# Fitting a minibinder to the strands of CsgC

An exposed β-strand poses two chemical problems at once. Its backbone needs hydrogen-bond partners in the right register, while its side chains, some oily and some charged, each need suitable neighbours. The target here, the curli assembly protein CsgC from Ancylomarina, presents such a site to a 70-residue minibinder. All structures and binding effects below are model predictions, and experiments might show something different.

Target sequence: MIFRLLILFQFISVLGGDSAPKQDKIKAWIEIEGELSLLSVRAKIENASQENVFLNYELEMHSHSRIKNKKTLQKGKLLALKGTIIALSEYRMNARSTEELCVRIKVLKDNKIVALDSVVFHAAK

Starting binder: DEERKKLIKIAKELYEGYKKMGFDEPLSIEIELKDGNIIPAYIPKNLKAFKLKFKSGKEVELTEEELKNL

Co-folded model of the target and the binder:
Amino acid sequence: MIFRLLILFQFISVLGGDSAPKQDKIKAWIEIEGELSLLSVRAKIENASQENVFLNYELEMHSHSRIKNKKTLQKGKLLALKGTIIALSEYRMNARSTEELCVRIKVLKDNKIVALDSVVFHAAK
Amino acid sequence: DEERKKLIKIAKELYEGYKKMGFDEPLSIEIELKDGNIIPAYIPKNLKAFKLKFKSGKEVELTEEELKNL
Repeated sequence: MIFRLLILFQFISVLGGDSAPKQDKIKAWIEIEGELSLLSVRAKIENASQENVFLNYELEMHSHSRIKNKKTLQKGKLLALKGTIIALSEYRMNARSTEELCVRIKVLKDNKIVALDSVVFHAAK
Repeated sequence: DEERKKLIKIAKELYEGYKKMGFDEPLSIEIELKDGNIIPAYIPKNLKAFKLKFKSGKEVELTEEELKNL
């Protein structure tokens, strides 16, 4: 019930070129909600395996507007309890002047990529 | 009660896992359980105390000593 997304921006599907391992009990994805004036961006990581796992994550956000470009990279470690979904901190932004927003989550286990997601948003005007 | 006992078990699992991992940065997350319950969790620097929040909004803060004795 939290997936109400207003239809105010164009969405371009991008196929990730990297192949995750077949034993992918770890999943990651980006959720973007709200209106352009107040977007909520949140990365989520699911551990559907039978064991608690230690993970590293990299959350990259790149926004481009006519006035400025901003890039952030957040790295960290977390424990993903078995059978749970972990939501990282919510990032709120005003994207009305944003021409392009890229959000990427990369999840690693033992320095090996086990989950990826990438979302590219282009403002119509 | 049962909800408190469940939260304490989760807090103990988090404490033991983060202690083993050598975690030293504070982390605010939300944990969604299989039953759909969402538990906001704050993992503090140095693992001195854990904060878990009930769905009702009631907070539980457990110290390292309390977690070791559970």

The binder's first strand pairs with the target, its E30 and E32 making backbone hydrogen bonds to target A87 and I85. Alongside, its first helix lies across target F54, K77, L78, L79 and L81. Each variant is made from the best design so far, called the template, and compared with it.

## The first helix and the pairing strand

What happens to binding when the binder carries L14K and L27K? It probably deteriorates sharply. In the template, binder L14 rests on target L81, and binder L27 grazes target Y57, K77 and L78. With both lysines present, no reliable bound arrangement emerges. Charge is presumably costly in these largely nonpolar surroundings, although the blame cannot be divided between the two mutations.

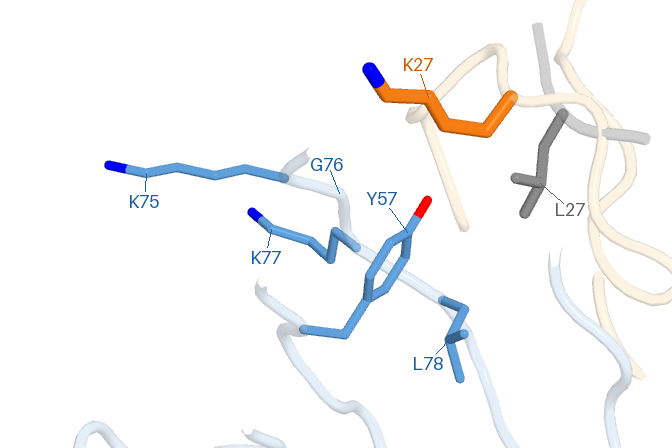
Binder mutation L27K, with the old side chain in gray, the new one in orange, and target Y57, K75, G76, K77 and L78 in blue. Throughout, dashed lines are the polar contacts of just the one model drawn; the discussion ignores those that don't recur across predictions.

How would I31L change the interaction with the target? It likely wouldn't change it, and the template stays. Binder I31 sits against target T84 and I86, whereas leucine makes only light contact with target L81, I85 and I86. An equally large, equally oily side chain seems to serve despite its different branching.

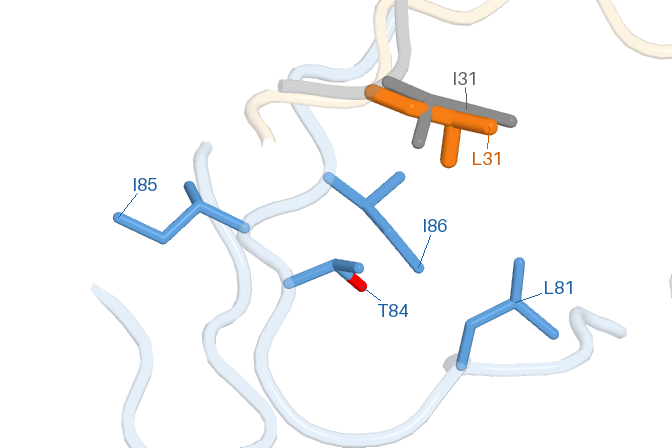
Binder mutation I31L beside target L81, T84, I85 and I86.

Does the I31T variant represent an improvement in binding? No, it is predicted to be a large regression. The template's packing against target T84 and I86 gives way to a complex that cannot be placed with confidence. Threonine branches like isoleucine but is smaller and polar. Since leucine is tolerated, nonpolar bulk appears to matter more here than branching.

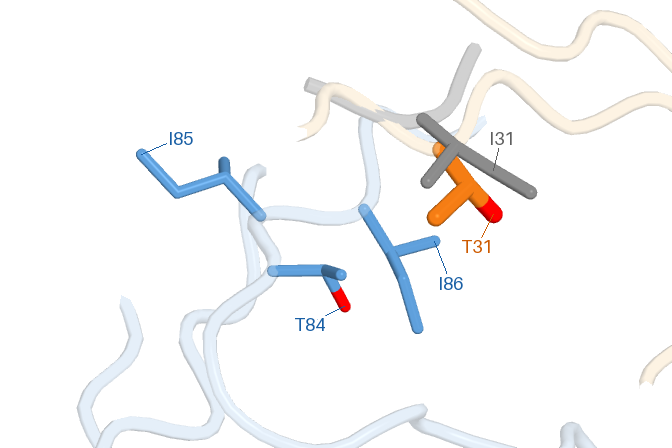
Binder mutation I31T beside target T84, I85 and I86.

## The helix face and the scaffold behind it

How does the binder's F54A variant compare with the template in affinity? It is predicted to outperform it, and F54A is carried forward. This phenylalanine, distinct from the target's F54, belongs to the binder's third strand. Neither it nor the alanine keeps in contact with the target, so the contacts do not explain the gain.

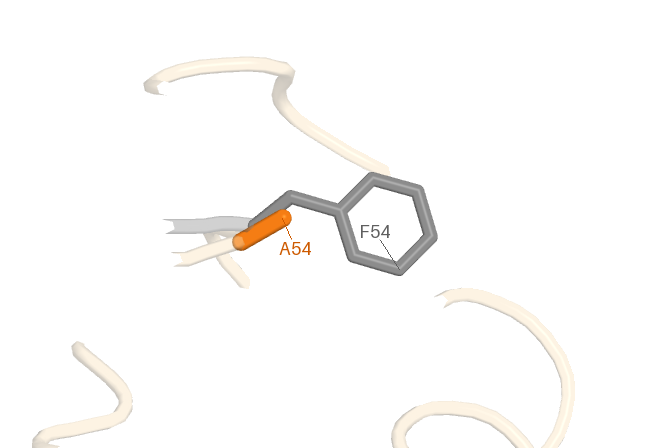
Binder mutation F54A, with no target residue close enough to be drawn.

What is the net effect on binding when the template acquires K5E? No net effect is predicted, and lysine stays. The mutation reverses a charge early in the binder's first helix, where neither side chain has a steady partner on the target.

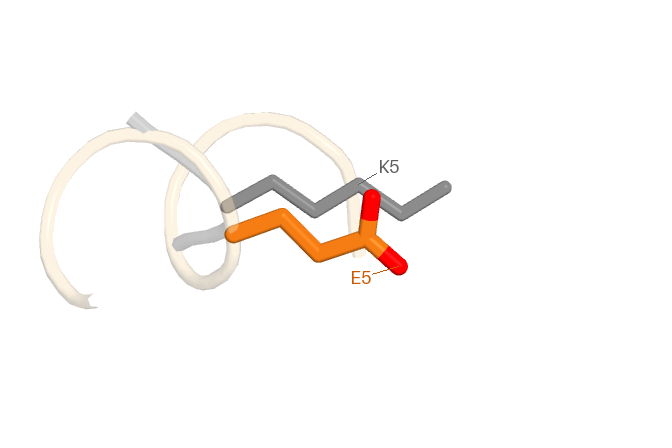
Binder mutation K5E, with no target residue near enough to show.

Is the interaction likely to be reinforced by L14V? No, it is likely to be badly undermined. Leucine and valine at this helix position both meet target L81, so the partner is unchanged. Valine is shorter and less favourable in a helix, which may mean a looser fit or a less stable binding surface.

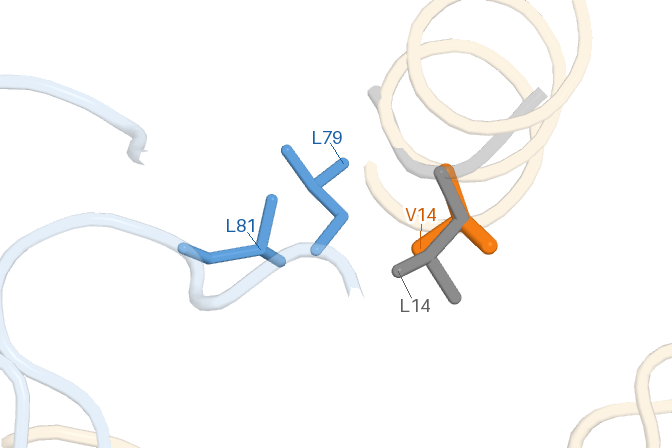
Binder mutation L14V beside target L79 and L81.

What happens to binding when the helix carries E13I and E16D? It probably improves, and both mutations join the template. Binder E13 lies against target L81, while isoleucine brushes target N52, L79 and L81. Position 16 has no lasting contact either way. Elsewhere, binder M21 gains packing against target L79, and binder I31 loses its packing against target I86. A hydrocarbon may suit the target's leucines better than a carboxylate does, but neither mutation is tested alone.

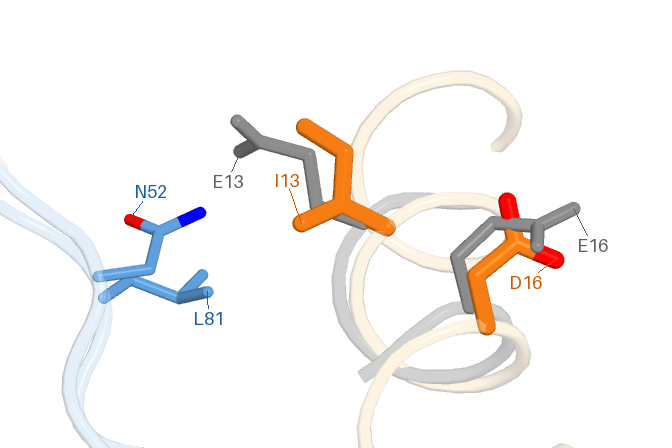
Binder mutations E13I and E16D, with target N52 and L81.

How would K5E change the interaction on this updated template? It is predicted to weaken it and is not kept. Position 5 still has no steady target contact, but binder M21 loses its packing against target L79. Any link is indirect and unexplained by the contacts. A mutation that is neutral in one background need not be neutral in another.

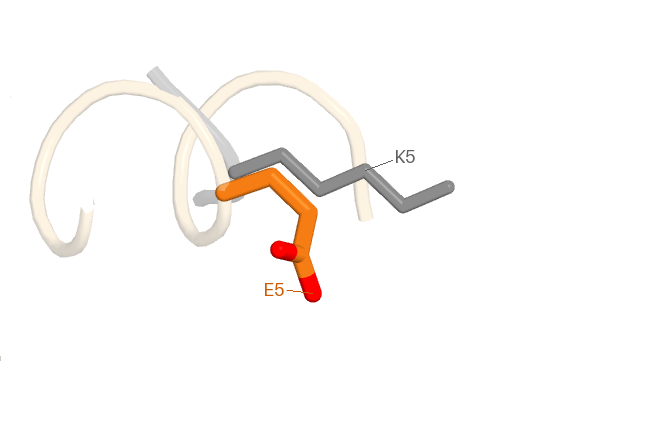
Binder mutation K5E, with no target residue within drawing range.

Does the P40S variant improve on the template? No, predicted binding is neither better nor worse, and proline stays. Serine frees the backbone of proline's ring in the binder's second strand, but neither residue engages the target consistently, which fits the lack of an effect.

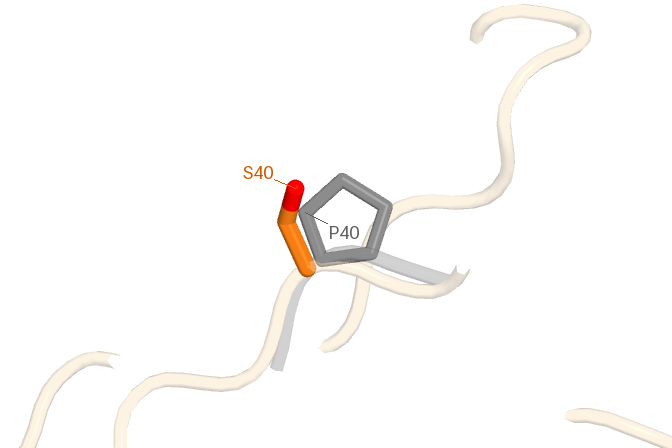
Binder mutation P40S, with no target residue close enough to appear.

How does the G17A variant compare with the template in affinity? It is predicted to fall far short. Binder G17, in the helix, only skims target F54 and L79, while alanine presses on both. Binder L14, Y18 and L27 gain packing against target L79, F54 and L78, respectively. However, binder K20 loses target F54, and binder M21 loses target L78 and L79. The added methyl group seems to act as a wedge, shifting a helix that glycine allows to lie close. New contacts need not mean a better fit.

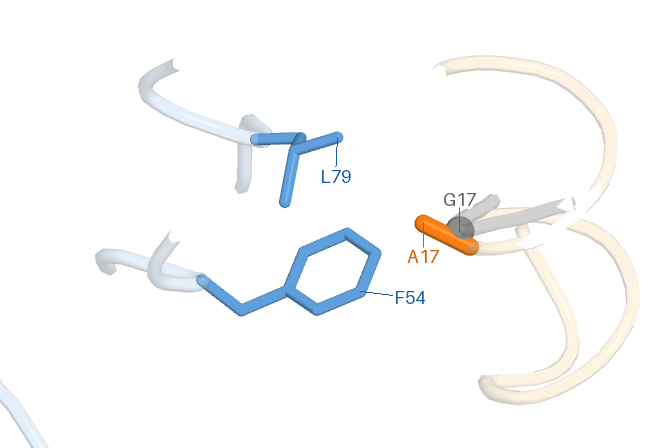
Binder mutation G17A beside target F54 and L79, with the old binder laid onto the new pose.

## The strand pairing and its rim

What is the net effect on binding of I29K? The prediction is a large net loss. Binder I29, in the pairing strand, nestles against target I86, and the lysine variant finds no convincing docked position. The likely cause is that a charged group must give up water beside a hydrocarbon that offers nothing in return.

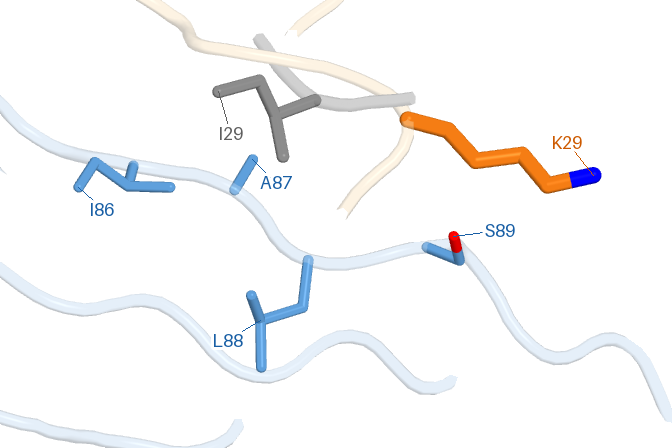
Binder mutation I29K beside target I86, A87, L88 and S89.

Is the interaction likely to be reinforced by I13M with K34N? No, it is likely undermined. Methionine settles on target L81, replacing isoleucine's light contacts with target N52, L79 and L81. In the loop after the pairing strand, binder K34 lies against target G83, which the shorter asparagine hardly reaches. Binder M21 also loses target L79. Either mutation, or both, could be responsible.

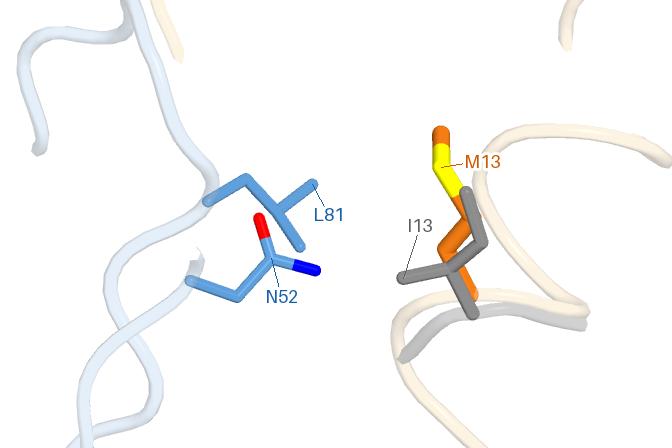
Binder mutation I13M beside target N52 and L81.

What happens to binding when the binder carries E30Y? It probably deteriorates a great deal. Binder E30 packs against target R42 and forms a salt bridge with it. Tyrosine keeps that packing and the backbone hydrogen bond to target A87, but cannot supply the negative charge. Binder M21 loses target L79, and a new salt bridge from binder E32 to target K44 apparently fails to compensate.

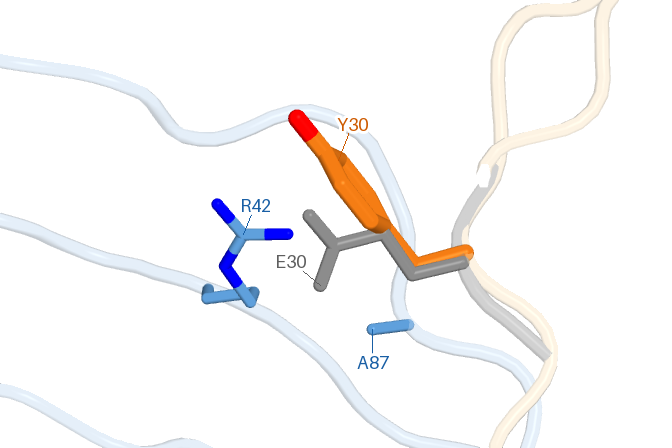
Binder mutation E30Y beside target R42 and A87.

How would S28T with E30W change the interaction? The pair is expected to weaken it. Binder S28 has a backbone hydrogen bond to target S89, which threonine merely grazes. Tryptophan spreads over target R42, A87, L88 and S89 and keeps the backbone pairing, but gives up the salt bridge. Binder I31 regains target I86 and binder E32 pairs with target K44, while binder M21 loses target L79. The broader packing seems not to repay these losses.

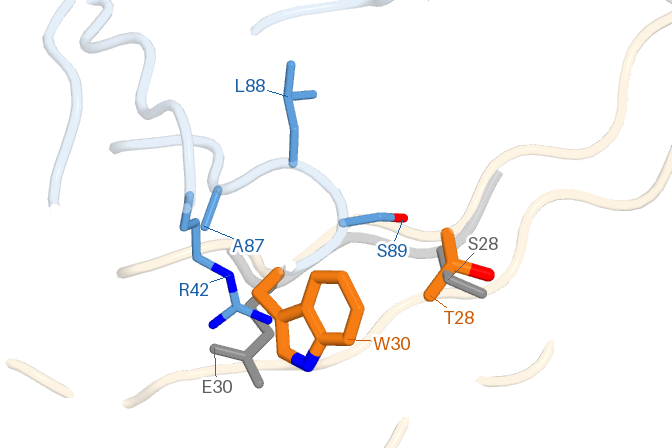
Binder mutations S28T and E30W beside target R42, A87, L88 and S89.

Does E30W alone represent an improvement? No, it is a predicted regression, so the tryptophan is costly even without S28T. It still leans on target R42 and keeps the backbone bond to target A87. Again binder E32 gains target K44 and binder M21 loses target L79. Both aromatic replacements forfeit the salt bridge to target R42, which makes the missing charge a plausible common cause.

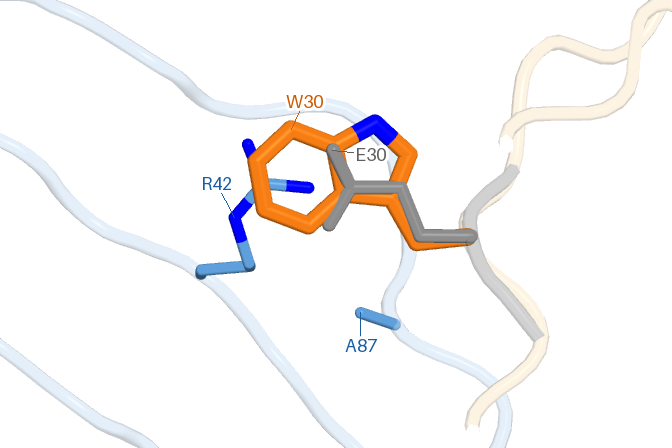
Binder mutation E30W beside target R42 and A87.

## The loops and the first strand

How does the L47G variant compare with the template in affinity? It is predicted to outperform it by a wide margin and becomes the template. Neither residue at this binder loop position holds a target contact, and the changes appear elsewhere. Binder Y18 gains a hydrogen bond to the backbone of target K77, binder M21 gains a backbone hydrogen bond to the same residue, and binder L27 settles against target Y57. Binder E30 loses its packing against target R42 but keeps the salt bridge. Glycine's flexibility may let the helix and strand seat themselves better.

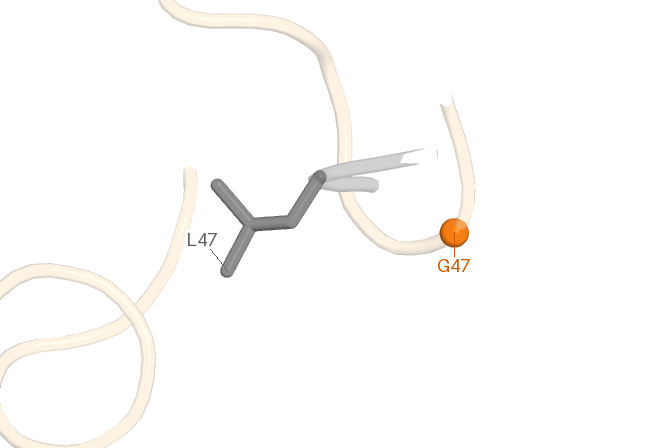
Binder mutation L47G, with the old binder laid onto the new pose and no target residue close enough to be drawn.

What is the net effect on binding of E32Y? None is predicted, and glutamate stays. Both residues lie against target I85 and share a backbone hydrogen bond with it, and the variant adds packing between binder I31 and target L81. This position seems to work mainly through its backbone and, unlike binder E30, has no salt bridge in the template to lose.

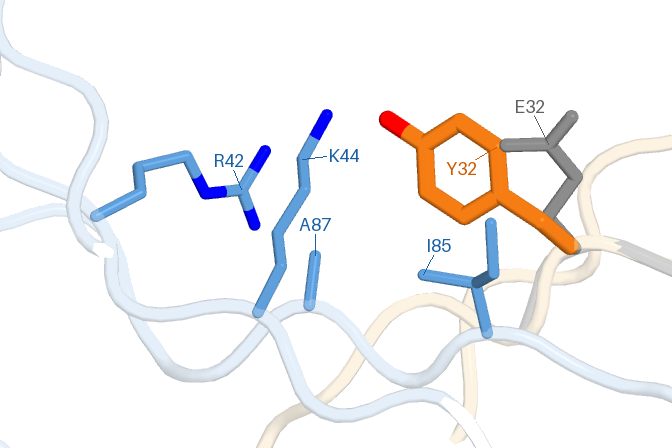
Binder mutation E32Y beside target R42, K44, I85 and A87.

Is the interaction likely to be reinforced by L27M with E30Y? No, it is likely weakened. Binder residue 27 trades target Y57 for L78. Tyrosine keeps the backbone bond to target A87 but loses the salt bridge to target R42, and binder Y18 loses its hydrogen bond to target K77. The result fits the other replacements of E30, although methionine's share cannot be separated out.

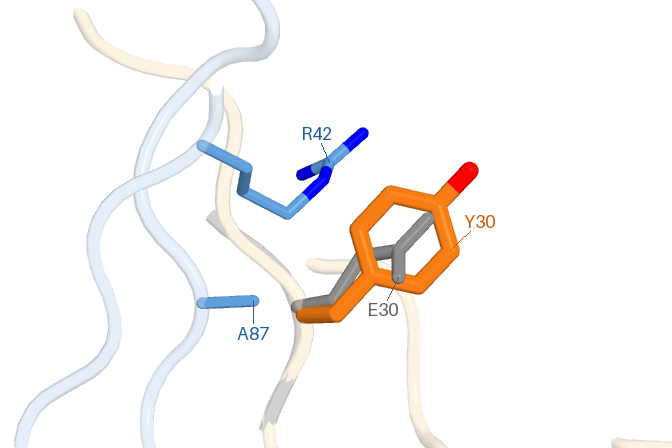
Binder mutation E30Y, shown with target R42 and A87.

What happens to binding when the binder carries L33E and N46D? It probably stays level, and neither mutation is kept. At strand position 33, leucine and glutamate alike only brush target G83 and T84, while loop position 46 has no steady contact. Binder E30 and I31 gain packing against target R42 and L81, respectively, without evident benefit. The new charges may be tolerated because they can remain in water.

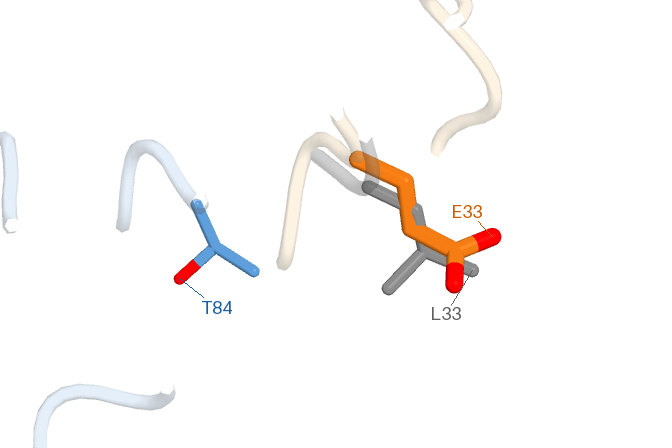
Binder mutation L33E beside target T84.

## The interface as a whole

The best design overall carries E13I, E16D, L47G and F54A. It is predicted to bind far better than the starting binder, and its interface is modelled with confidence.

Final binder: DEERKKLIKIAKILYDGYKKMGFDEPLSIEIELKDGNIIPAYIPKNGKAFKLKAKSGKEVELTEEELKNL

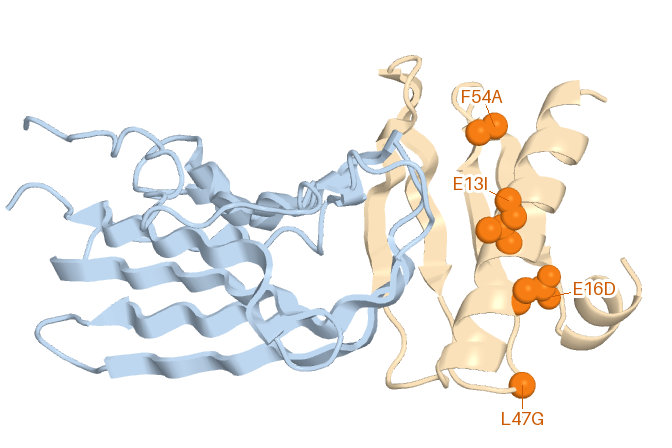
The whole final complex, with the target in pale blue, the binder in pale orange, and side chains that differ from the start as orange spheres.

The predictions favor a binder strand that pairs with target I85 and A87 through the backbone of positions 32 and 30. Along it, they favor bulky nonpolar side chains at 29 and 31, near target I86, and glutamate at 30 to meet target R42. Binder L27 rests on target Y57, while positions 32 and 33 appear more forgiving.

On the helix, they favor leucine at 14 against target L81 and glycine at 17 opposite target F54 and L79. Binder Y18 and M21 supply packing and hydrogen bonds along target K77 to L79, though neither is tested by mutation. Isoleucine at 13 and aspartate at 16 are favored as a pair. Away from the contact surface, glycine at 47 and alanine at 54 each help, presumably through the binder's own shape.

The predictions argue against putting charged or polar groups at the nonpolar contacts, shortening binder L14, adding bulk at binder G17, or trading the salt bridge with target R42 for aromatic packing.